The target is the tRNA-binding domain of the phenylalanine–tRNA ligase beta subunit from Bifidobacterium longum.

Target sequence: SQVTGPIVVGYVVDATPEPQKNGKTINWCHVDCGDEWNETDEDGNKVPRGIICGAPNMKAGEKVVVTLPGAVLPGDFKIEPRKTYGHISNGMCASERELGLGDNHNGIILLRQYGFSEAEYE

Starting nanobody (VHH), numbered sequentially along the chain: QVQLVESGGGLVQPRGSLRLSCAASGFTFSYYDMSWYRQAPGKEREMVSTIWPTGLTTNYSDSVKGRFTISRDNAKNTVYLHMNSLKPEDTAVYYCNADGEEDEPWGQGTQVTVSS

Backbone model:
């Protein structure tokens, strides 16, 4: 399998926890993917993308790997805007396994865990 | 209209194995995390394992990690739980559910009994 389509680094601007009735908490996130890939609001302004993330390691302030609509992950899984958890999620924060990069499947990729030098650019 | 039908449970000896299946209908299966839960008599329902829509990212409770494997087949609208090295403590009714559907009903579940 191969990974194709738009995959970018995003900065998690905010992550709002939303407890679910099954006891699980997910995060409704806004992720800044840069002007090219950010959403456009009613006034024409570029704004961070709304993304649902259920990973336990998601936090605001992290840099993450975002698979955007049009990306195709292993197993021919197409990334599309999806209604889930009461929101339309316009991308997916990826784990190592989803990108074919390793066996870590306990959460999403956080760039600080791969290269602390990237945190120095804050 | 939403239906979740669990199957594959049964009576099994300790250290044995079972494969549970959950057939889903009435919603867009590939949009949702799918989870297995279990409920032993006199206890609250607890999460066992979760799998993301891609089928590639999974989480497990500490009590089953290394013994249970969750998987899904989006073409068949089915989620599976492969249970190995079963213990009497795994005895429970097992349920699947689509996380993020606020009003999704629980199915009848499938009983797993591990003889002591």
């Amino acid at each position: 399998s191969q990974v194709t389509g738009p995959i970018v680094v995003g900065y998690v601007v905010d992550a709002t926890p939303e407890p679910q009735k099954n006891g699980k908490t997910i995060n409704w996130c806004h992720v800044d993917c840069g002007d090219e890939w950010n959403e456009t609001d009613e006034d024409g302004n570029k704004v961070p993308r709304g993304i649902i993330c259920g990973a336990p390691n998601m936090k605001a302030g992290e840099k993450v790997v975002v698979t955007l609509p049009g990306a195709v992950l292993p197993g021919d899984f197409k990334i599309e805007p999806r209604k889930t958890y009461g929101h339309i999620s316009n991308g997916m924060c990826a784990s190592e396994r989803e990108l074919g990069l390793g066996d870590n499947h306990n959460g999403i990729i956080l760039l600080r865990q791969y290269g602390f030098s990237e945190a120095e650019y804050e | 209209q939403v239906q979740l039908v669990e199957s594959g449970g049964g009576l099994v000896q300790p250290r044995g194995s079972l494969r549970l299946s959950c057939a889903a209908s009435g919603f867009t299966f590939s949009y949702y995390d799918m989870s297995w839960y279990r409920q032993a008599p006199g206890k609250e329902r607890e999460m066992v394992s979760t799998i993301w829509p891609t089928g590639l990212t999974t989480n497990y409770s500490d009590s089953v990690k290394g013994r249970f494997t969750i998987s899904r087949d989006n073409a068949k609208n089915t989620v599976y739980l492969h249970m190995n090295s079963l213990k009497p403590e795994d005895t429970a009714v097992y349920y699947c559910n689509a996380d993020g559907e606020e009003d999704e009903p629980w199915g009848q579940g499938t009983q797993v009994t591990v003889s002591s």

Nothing here has been measured: all structures and effects on binding are computed predictions.

## Trial 1: Leu56→Ile

The change moves a branch in a CDR2 side chain whose contacts are unknown, since the starting design has no reliable placement on the target. In the Leu56→Ile variant, predicted recognition is about the same. Placement remains uncertain, and the starting design stays the incumbent.

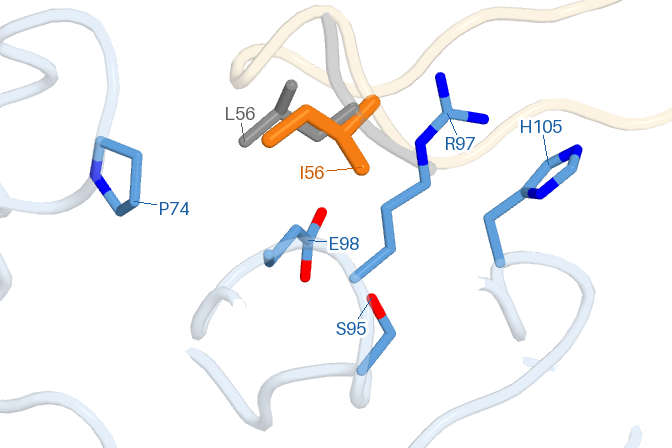
Leu56→Ile near target Pro74, Arg97 and Glu98, with the old side chain gray, the new one orange and target residues blue. Here and below, any dashes link polar atoms that lie close in one sampled model; only those that persist from model to model count as bonds in the text.

## Trial 2: Asp99→Tyr

An aromatic ring replaces a CDR3 carboxylate. With Asp99→Tyr in place, the binder is predicted to bind worse. Lost charge or added bulk could be responsible, but no dependable contacts distinguish them.

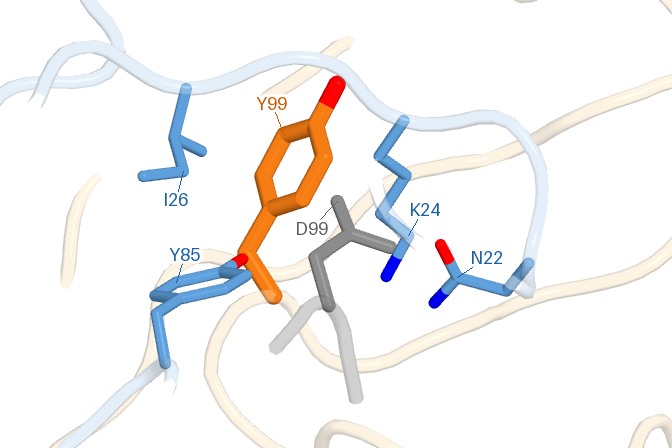
Asp99→Tyr near target Asn22, Lys24, Ile26 and Tyr85.

## Trial 3: Leu56→Pro/Gly100→Val

These changes restrict the backbone in CDR2 and CDR3, respectively. As far as predicted binding goes, the pair is detrimental. The loops may lose useful conformations, though the complex is too uncertain to show this.

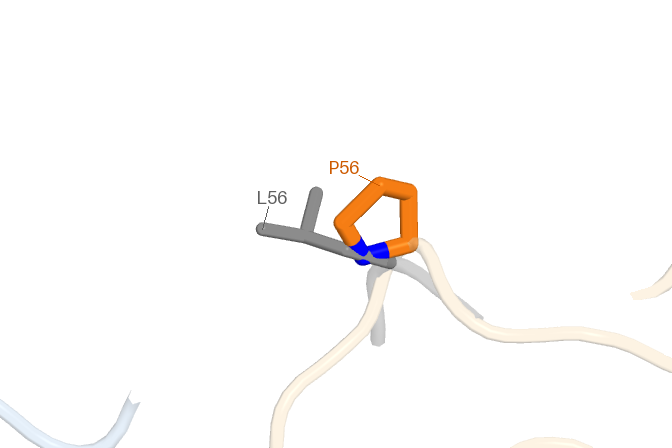
Leu56→Pro, with the old binder laid onto the new pose and no target residue close enough to draw.

## Trial 4: Tyr31→Leu/Thr50→Asn/Thr54→Val

Hydroxyl-bearing side chains are replaced at position 31 in CDR1 and positions 50 and 54 in CDR2. So changed, the binder is expected to bind less strongly. It still has no settled placement from which to explain the loss.

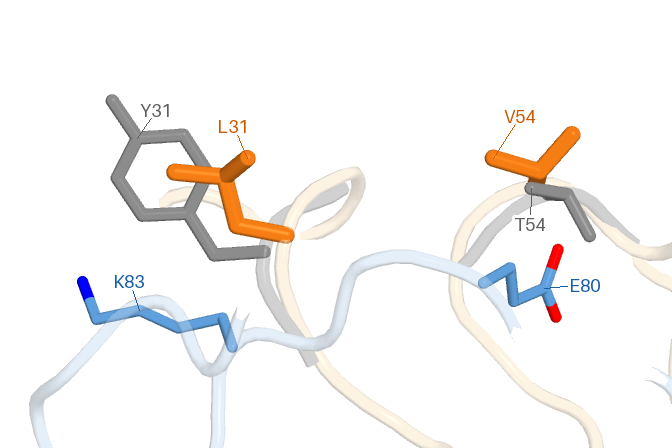
Thr54→Val and Tyr31→Leu with target Glu80 and Lys83, the old binder laid onto the new pose.

## Trial 5: Thr50→Ser/Leu56→Phe

Within CDR2, one side chain loses a methyl group and another becomes aromatic. For predicted binding, the pair is beneficial, and this variant becomes the incumbent.

A defined interface now appears. Binder Phe56 lies against target Pro74, Arg97 and Glu98, with a backbone hydrogen bond to Arg97, while binder Ser50 grazes target Lys24. The ring plausibly covers the proline and the aliphatic stems of the charged residues, and serine may leave room for the lysine. Neither change can be credited alone.

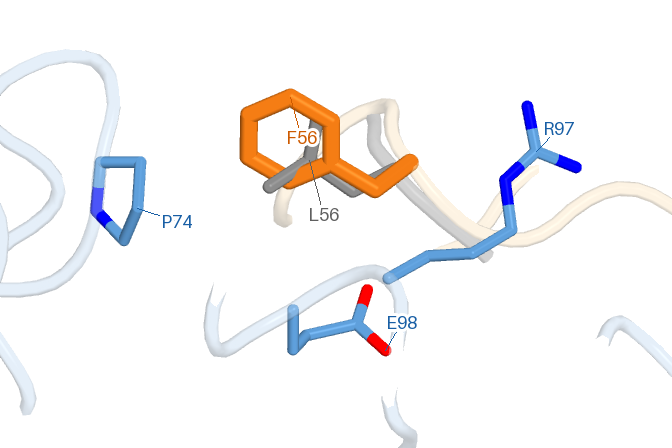
Leu56→Phe near target Pro74, Arg97 and Glu98.

## Trial 6: Tyr31→Gln/Ser35→Arg

In CDR1, Tyr31 hydrogen-bonds to target Glu80 and meets Arg82 through packing and a backbone hydrogen bond; binder Ser35 just reaches target Lys24. In the Tyr31→Gln/Ser35→Arg variant, predicted recognition is far poorer. The placement becomes unreliable, perhaps because ring packing is lost, or because a long cation arrives beside a lysine.

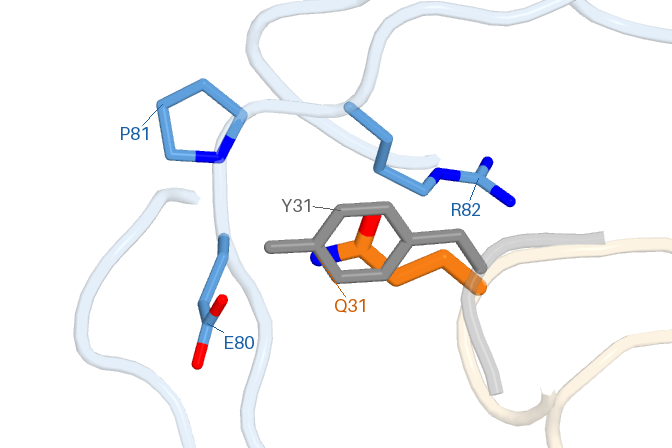
Tyr31→Gln near target Glu80, Pro81 and Arg82, the variant laid onto the earlier design's pose.

## Trial 7: Asp33→His/Ser35→Thr/Gly100→Ser

Asp33 in CDR1 forms a salt bridge with target Lys24, which binder Ser35 brushes, and hydrogen-bonds to target Tyr85. Gly100 in CDR3 bonds to that tyrosine backbone to backbone. With these changes in place, the binder is predicted to bind worse. No dependable pose remains. Losing the carboxylate beside the lysine is a plausible cause, though it is not isolated.

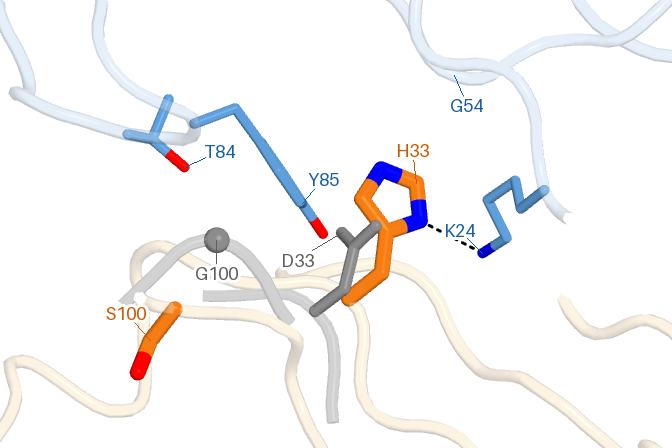
Asp33→His and Gly100→Ser with target Lys24, Gly54, Thr84 and Tyr85.

## Trial 8: Ser50→Thr/Pro53→Asn/Asp99→Glu

In CDR2, Ser50 skims target Lys24 and Pro53 rests on target Phe77. Binder Asp99 hydrogen-bonds to target Asn22, pairs with Lys24 and lies against Tyr85. As far as predicted binding goes, the combination is strongly detrimental. The new contacts are uncertain, but exchanging a rigid, nonpolar proline for an amide beside an aromatic ring may contribute.

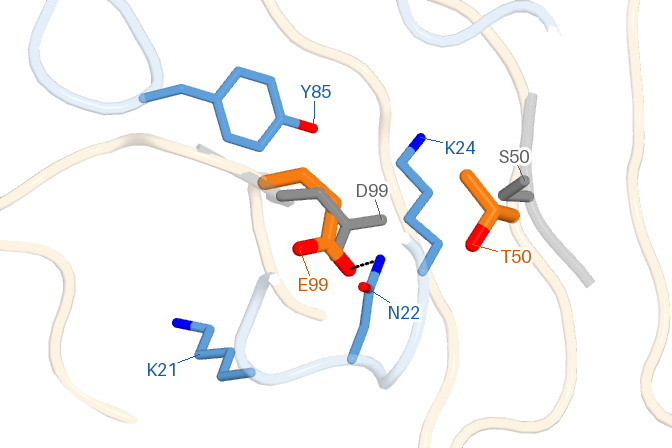
Asp99→Glu and Ser50→Thr with target Lys21, Asn22, Lys24 and Tyr85.

## Trial 9: Tyr31→Trp

This change enlarges the CDR1 ring that engages target Glu80 and Arg82. With tryptophan here, the binder is expected to bind far more strongly, and it becomes the incumbent.

Trp31 keeps the tyrosine's hydrogen bonds and packing and extends onto target Lys83. Elsewhere, binder Asp33 gains packing against target Tyr85, and binder Asp99 against target Lys24. The indole probably suits this site because it still offers a hydrogen-bond donor while presenting a broader face to the long basic side chains.

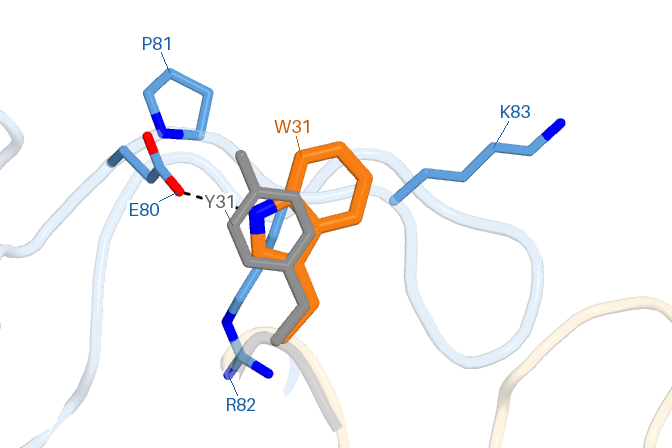
Tyr31→Trp near target Glu80, Pro81, Arg82 and Lys83.

## Trial 10: Tyr32→Phe/Asp99→Glu

Tyr32 in CDR1 hydrogen-bonds to the backbone of target Lys83 and leans on Thr84; binder Asp99 engages target Asn22, Lys24 and Tyr85. For predicted binding, the pair is essentially inconsequential, and the incumbent stands.

Phe32 keeps the packing without the hydrogen bond, and Glu99 retains target Asn22 and Tyr85 but loses Lys24. New salt bridges, from binder Glu102 to target Lys83 and binder Glu104 to target Lys21, may compensate.

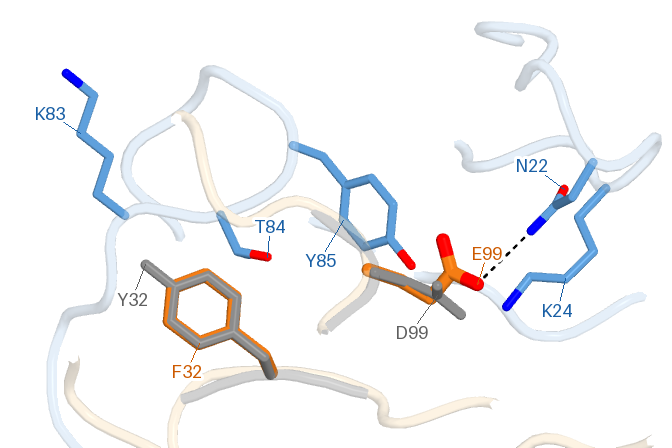
Asp99→Glu and Tyr32→Phe with target Asn22, Lys24, Lys83, Thr84 and Tyr85.

## Trial 11: Trp31→Ile/Thr54→Val/Thr58→Ser

Binder Trp31 spans target Glu80, Arg82 and Lys83. In CDR2, Thr54 nestles against target Phe77, Met92 and Glu98, hydrogen-bonding to the last, and Thr58 grazes target Arg97. In this variant, predicted recognition is far poorer. No trustworthy pose emerges. Neither isoleucine nor valine can make side-chain hydrogen bonds, which, with the missing indole surface, may explain the loss.

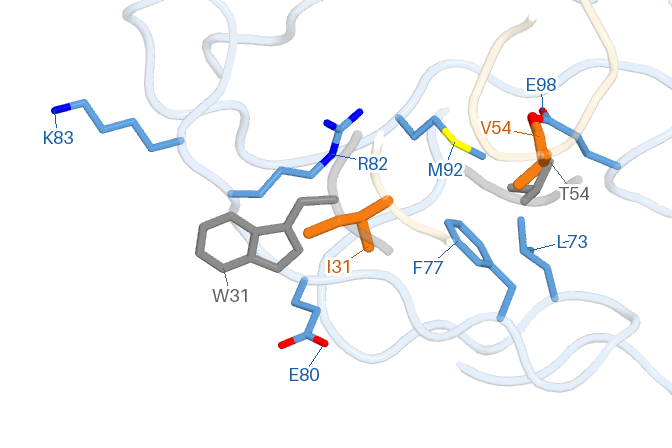
Thr54→Val and Trp31→Ile with target Phe77, Glu80, Arg82, Lys83, Met92 and Glu98.

## Trial 12: Pro53→Val/Asp99→Asn

Binder Pro53 contacts target Phe77, and binder Asp99 pairs with target Lys24. With both replaced, the binder is predicted to bind far worse. Its placement is uncertain. Since the Glu99 variant tolerates losing that salt bridge, the likelier causes are altered CDR2 geometry or the removal of negative charge from a lysine-rich neighborhood.

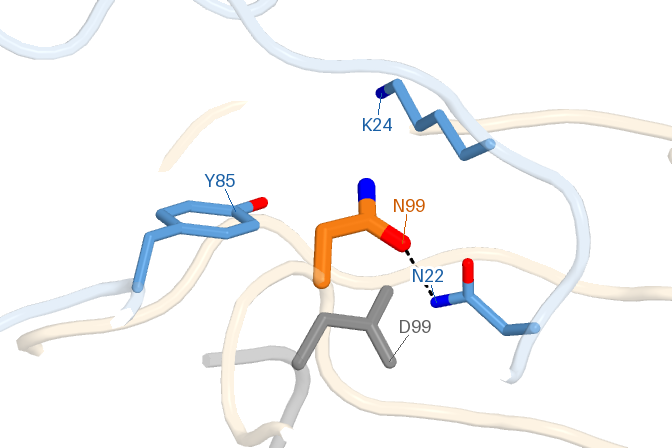
Asp99→Asn near target Asn22, Lys24 and Tyr85.

## Trial 13: Ser30→Ala/Thr57→Ala

Ser30 in CDR1 lightly touches target Phe77, while Thr57 in CDR2 hydrogen-bonds to target Ser95 and Glu98. As far as predicted binding goes, the pair is detrimental.

Ala30 keeps its marginal contact, but Ala57 makes no lasting one. Binder Trp52 loses target Met92, and binder Phe56 loses target Pro74. This suggests a loosening of CDR2 that outweighs new contacts from binder Trp31 and Glu102 to target Glu80 and Lys83, respectively.

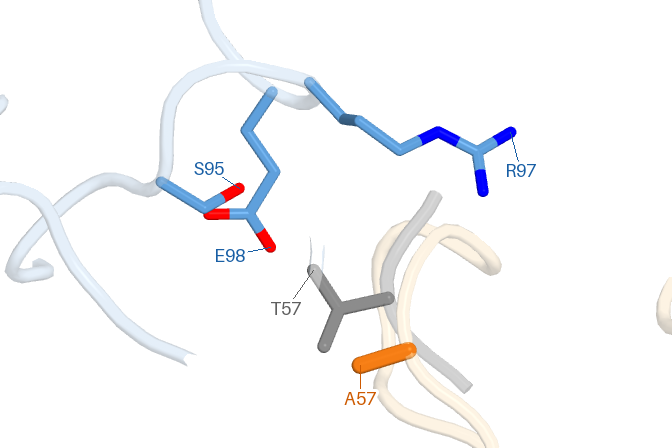
Thr57→Ala near target Ser95, Arg97 and Glu98.

## Trial 14: Ser50→Glu/Gly100→Ala

Binder Ser50 sits at the edge of target Lys24, and binder Gly100 shares a backbone hydrogen bond with target Tyr85. So changed, the binder is expected to bind far less strongly.

Glu50 forms a salt bridge with that lysine, and binder Asn97 and Trp106 reach target Asn22, but Ala100 loses the backbone bond. Position 100 may need glycine's small size or flexibility; alternatively, another carboxylate may crowd the acids already around the lysine. An added salt bridge does not guarantee a gain.

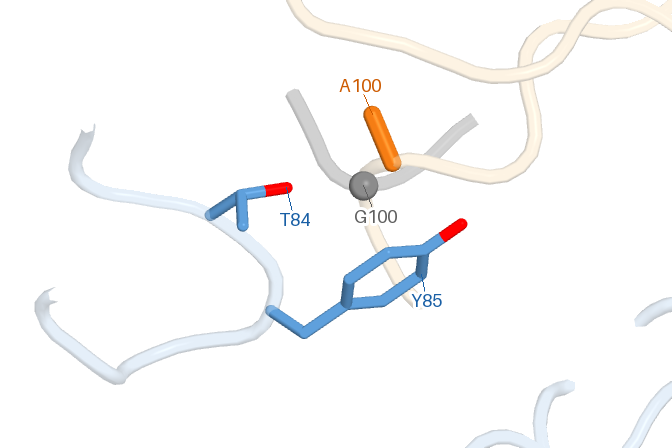
Gly100→Ala near target Thr84 and Tyr85.

## Trial 15: Trp31→Tyr/Asp33→Trp/Ser50→Thr

Binder Trp31 covers target Arg82 and Lys83, binder Asp33 engages target Lys24 and Tyr85, and binder Ser50 borders that same Lys24. For predicted binding, the combination is very harmful. The pose becomes unreliable. Tyr31 reverses a change known to be favored on its own, and Trp33 probably adds to the cost by putting bulk where a carboxylate fits.

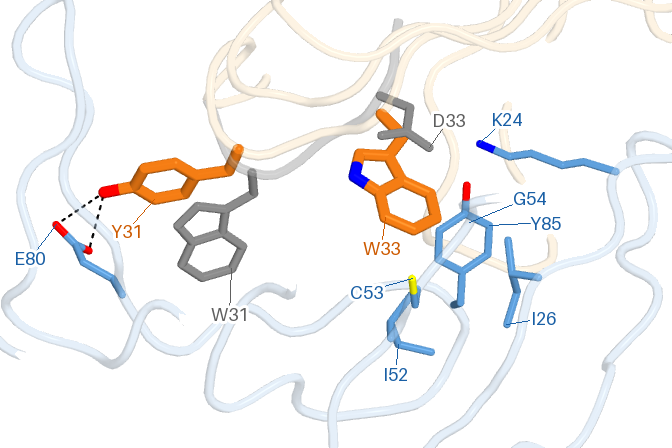
Asp33→Trp and Trp31→Tyr with target Lys24, Ile26, Glu80 and Tyr85.

## Trial 16: Thr57→Arg

A long cation replaces the CDR2 threonine bonded to target Ser95 and Glu98. In the Thr57→Arg variant, predicted recognition is far poorer. No reliable placement survives, despite the nearby glutamate, suggesting that arginine is too large for the site.

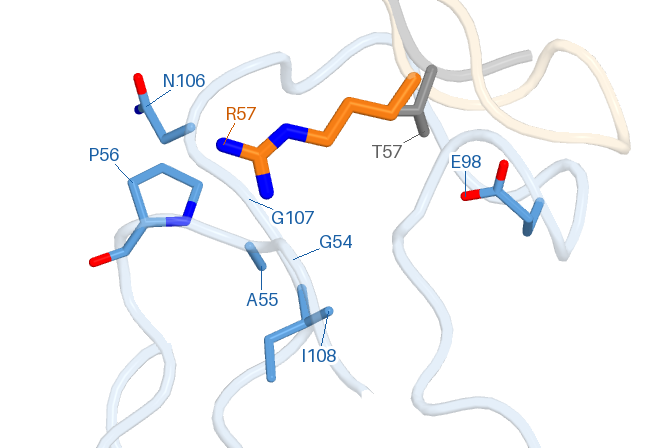
Thr57→Arg near target Ala55, Pro56, Glu98 and Ile108, the variant laid onto the earlier design's pose.

## Trial 17: Trp52→Tyr/Thr58→Ser/Glu104→Ser

In CDR2, Trp52 lies against target Ala55, Met92 and Glu98, and Thr58 skims target Arg97. Glu104 in CDR3 has no persistent partner. With these changes in place, the binder is predicted to bind better and becomes the incumbent.

Tyr52 only brushes target Gly54, Ala55, Pro56 and Glu98, and neither new serine holds a contact. Binder Ser50 gains a hydrogen bond to target Lys24, while binder Phe56 loses target Pro74 and binder Thr57 loses its hydrogen bonds. The smaller ring may let CDR2 settle differently, but the contacts do not clearly explain the gain.

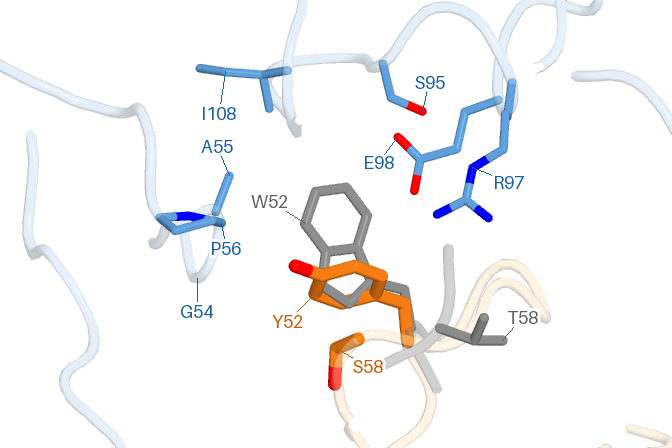
Trp52→Tyr and Thr58→Ser with target Gly54, Ala55, Pro56, Arg97 and Glu98.

## What the predictions favor

The best design carries Tyr31→Trp/Thr50→Ser/Trp52→Tyr/Leu56→Phe/Thr58→Ser/Glu104→Ser. It has a confidently modelled interface and is predicted to bind far better than the start.

Final sequence: QVQLVESGGGLVQPRGSLRLSCAASGFTFSWYDMSWYRQAPGKEREMVSSIYPTGFTSNYSDSVKGRFTISRDNAKNTVYLHMNSLKPEDTAVYYCNADGEEDSPWGQGTQVTVSS

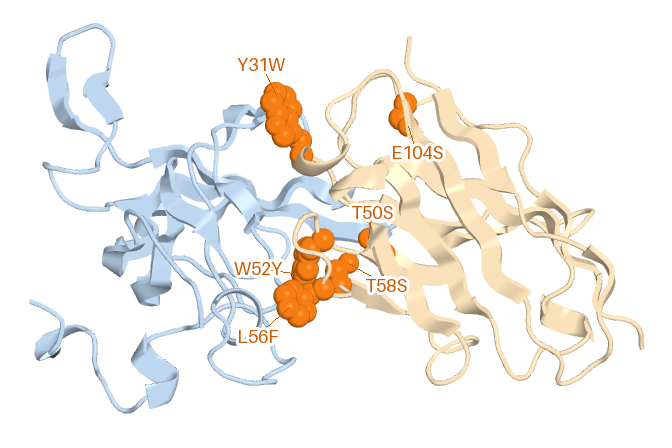
The final complex, with the target pale blue, the binder pale orange and side chains that differ from the start as orange spheres.

The predictions favor aromatic faces against the target's long charged side chains. The clearest case is binder Trp31, which lies on target Arg82 and hydrogen-bonds to Glu80. Binder Phe56 similarly covers target Arg97 and Glu98. Compact binder residues Pro53 and Thr54 meet target Phe77, with the threonine also bonding to target Glu98, and a ring at binder position 32 rests on target Thr84.

Around target Asn22, Lys24 and Tyr85, the preference is for acids at binder positions 33 and 99, a small hydroxyl side chain at 50 and glycine at 100 for backbone pairing. Framework Tyr37 and Met47 support this patch at target Asn22 and Lys24, respectively.

Single changes argue against arginine at binder position 57 and tyrosine at 99. Combined changes argue, less decisively, against nonaromatic residues at 31, removing either acid, or replacing Pro53 or Gly100. Threonine remains the best residue tried at 57, although its hydrogen bonds appear dispensable.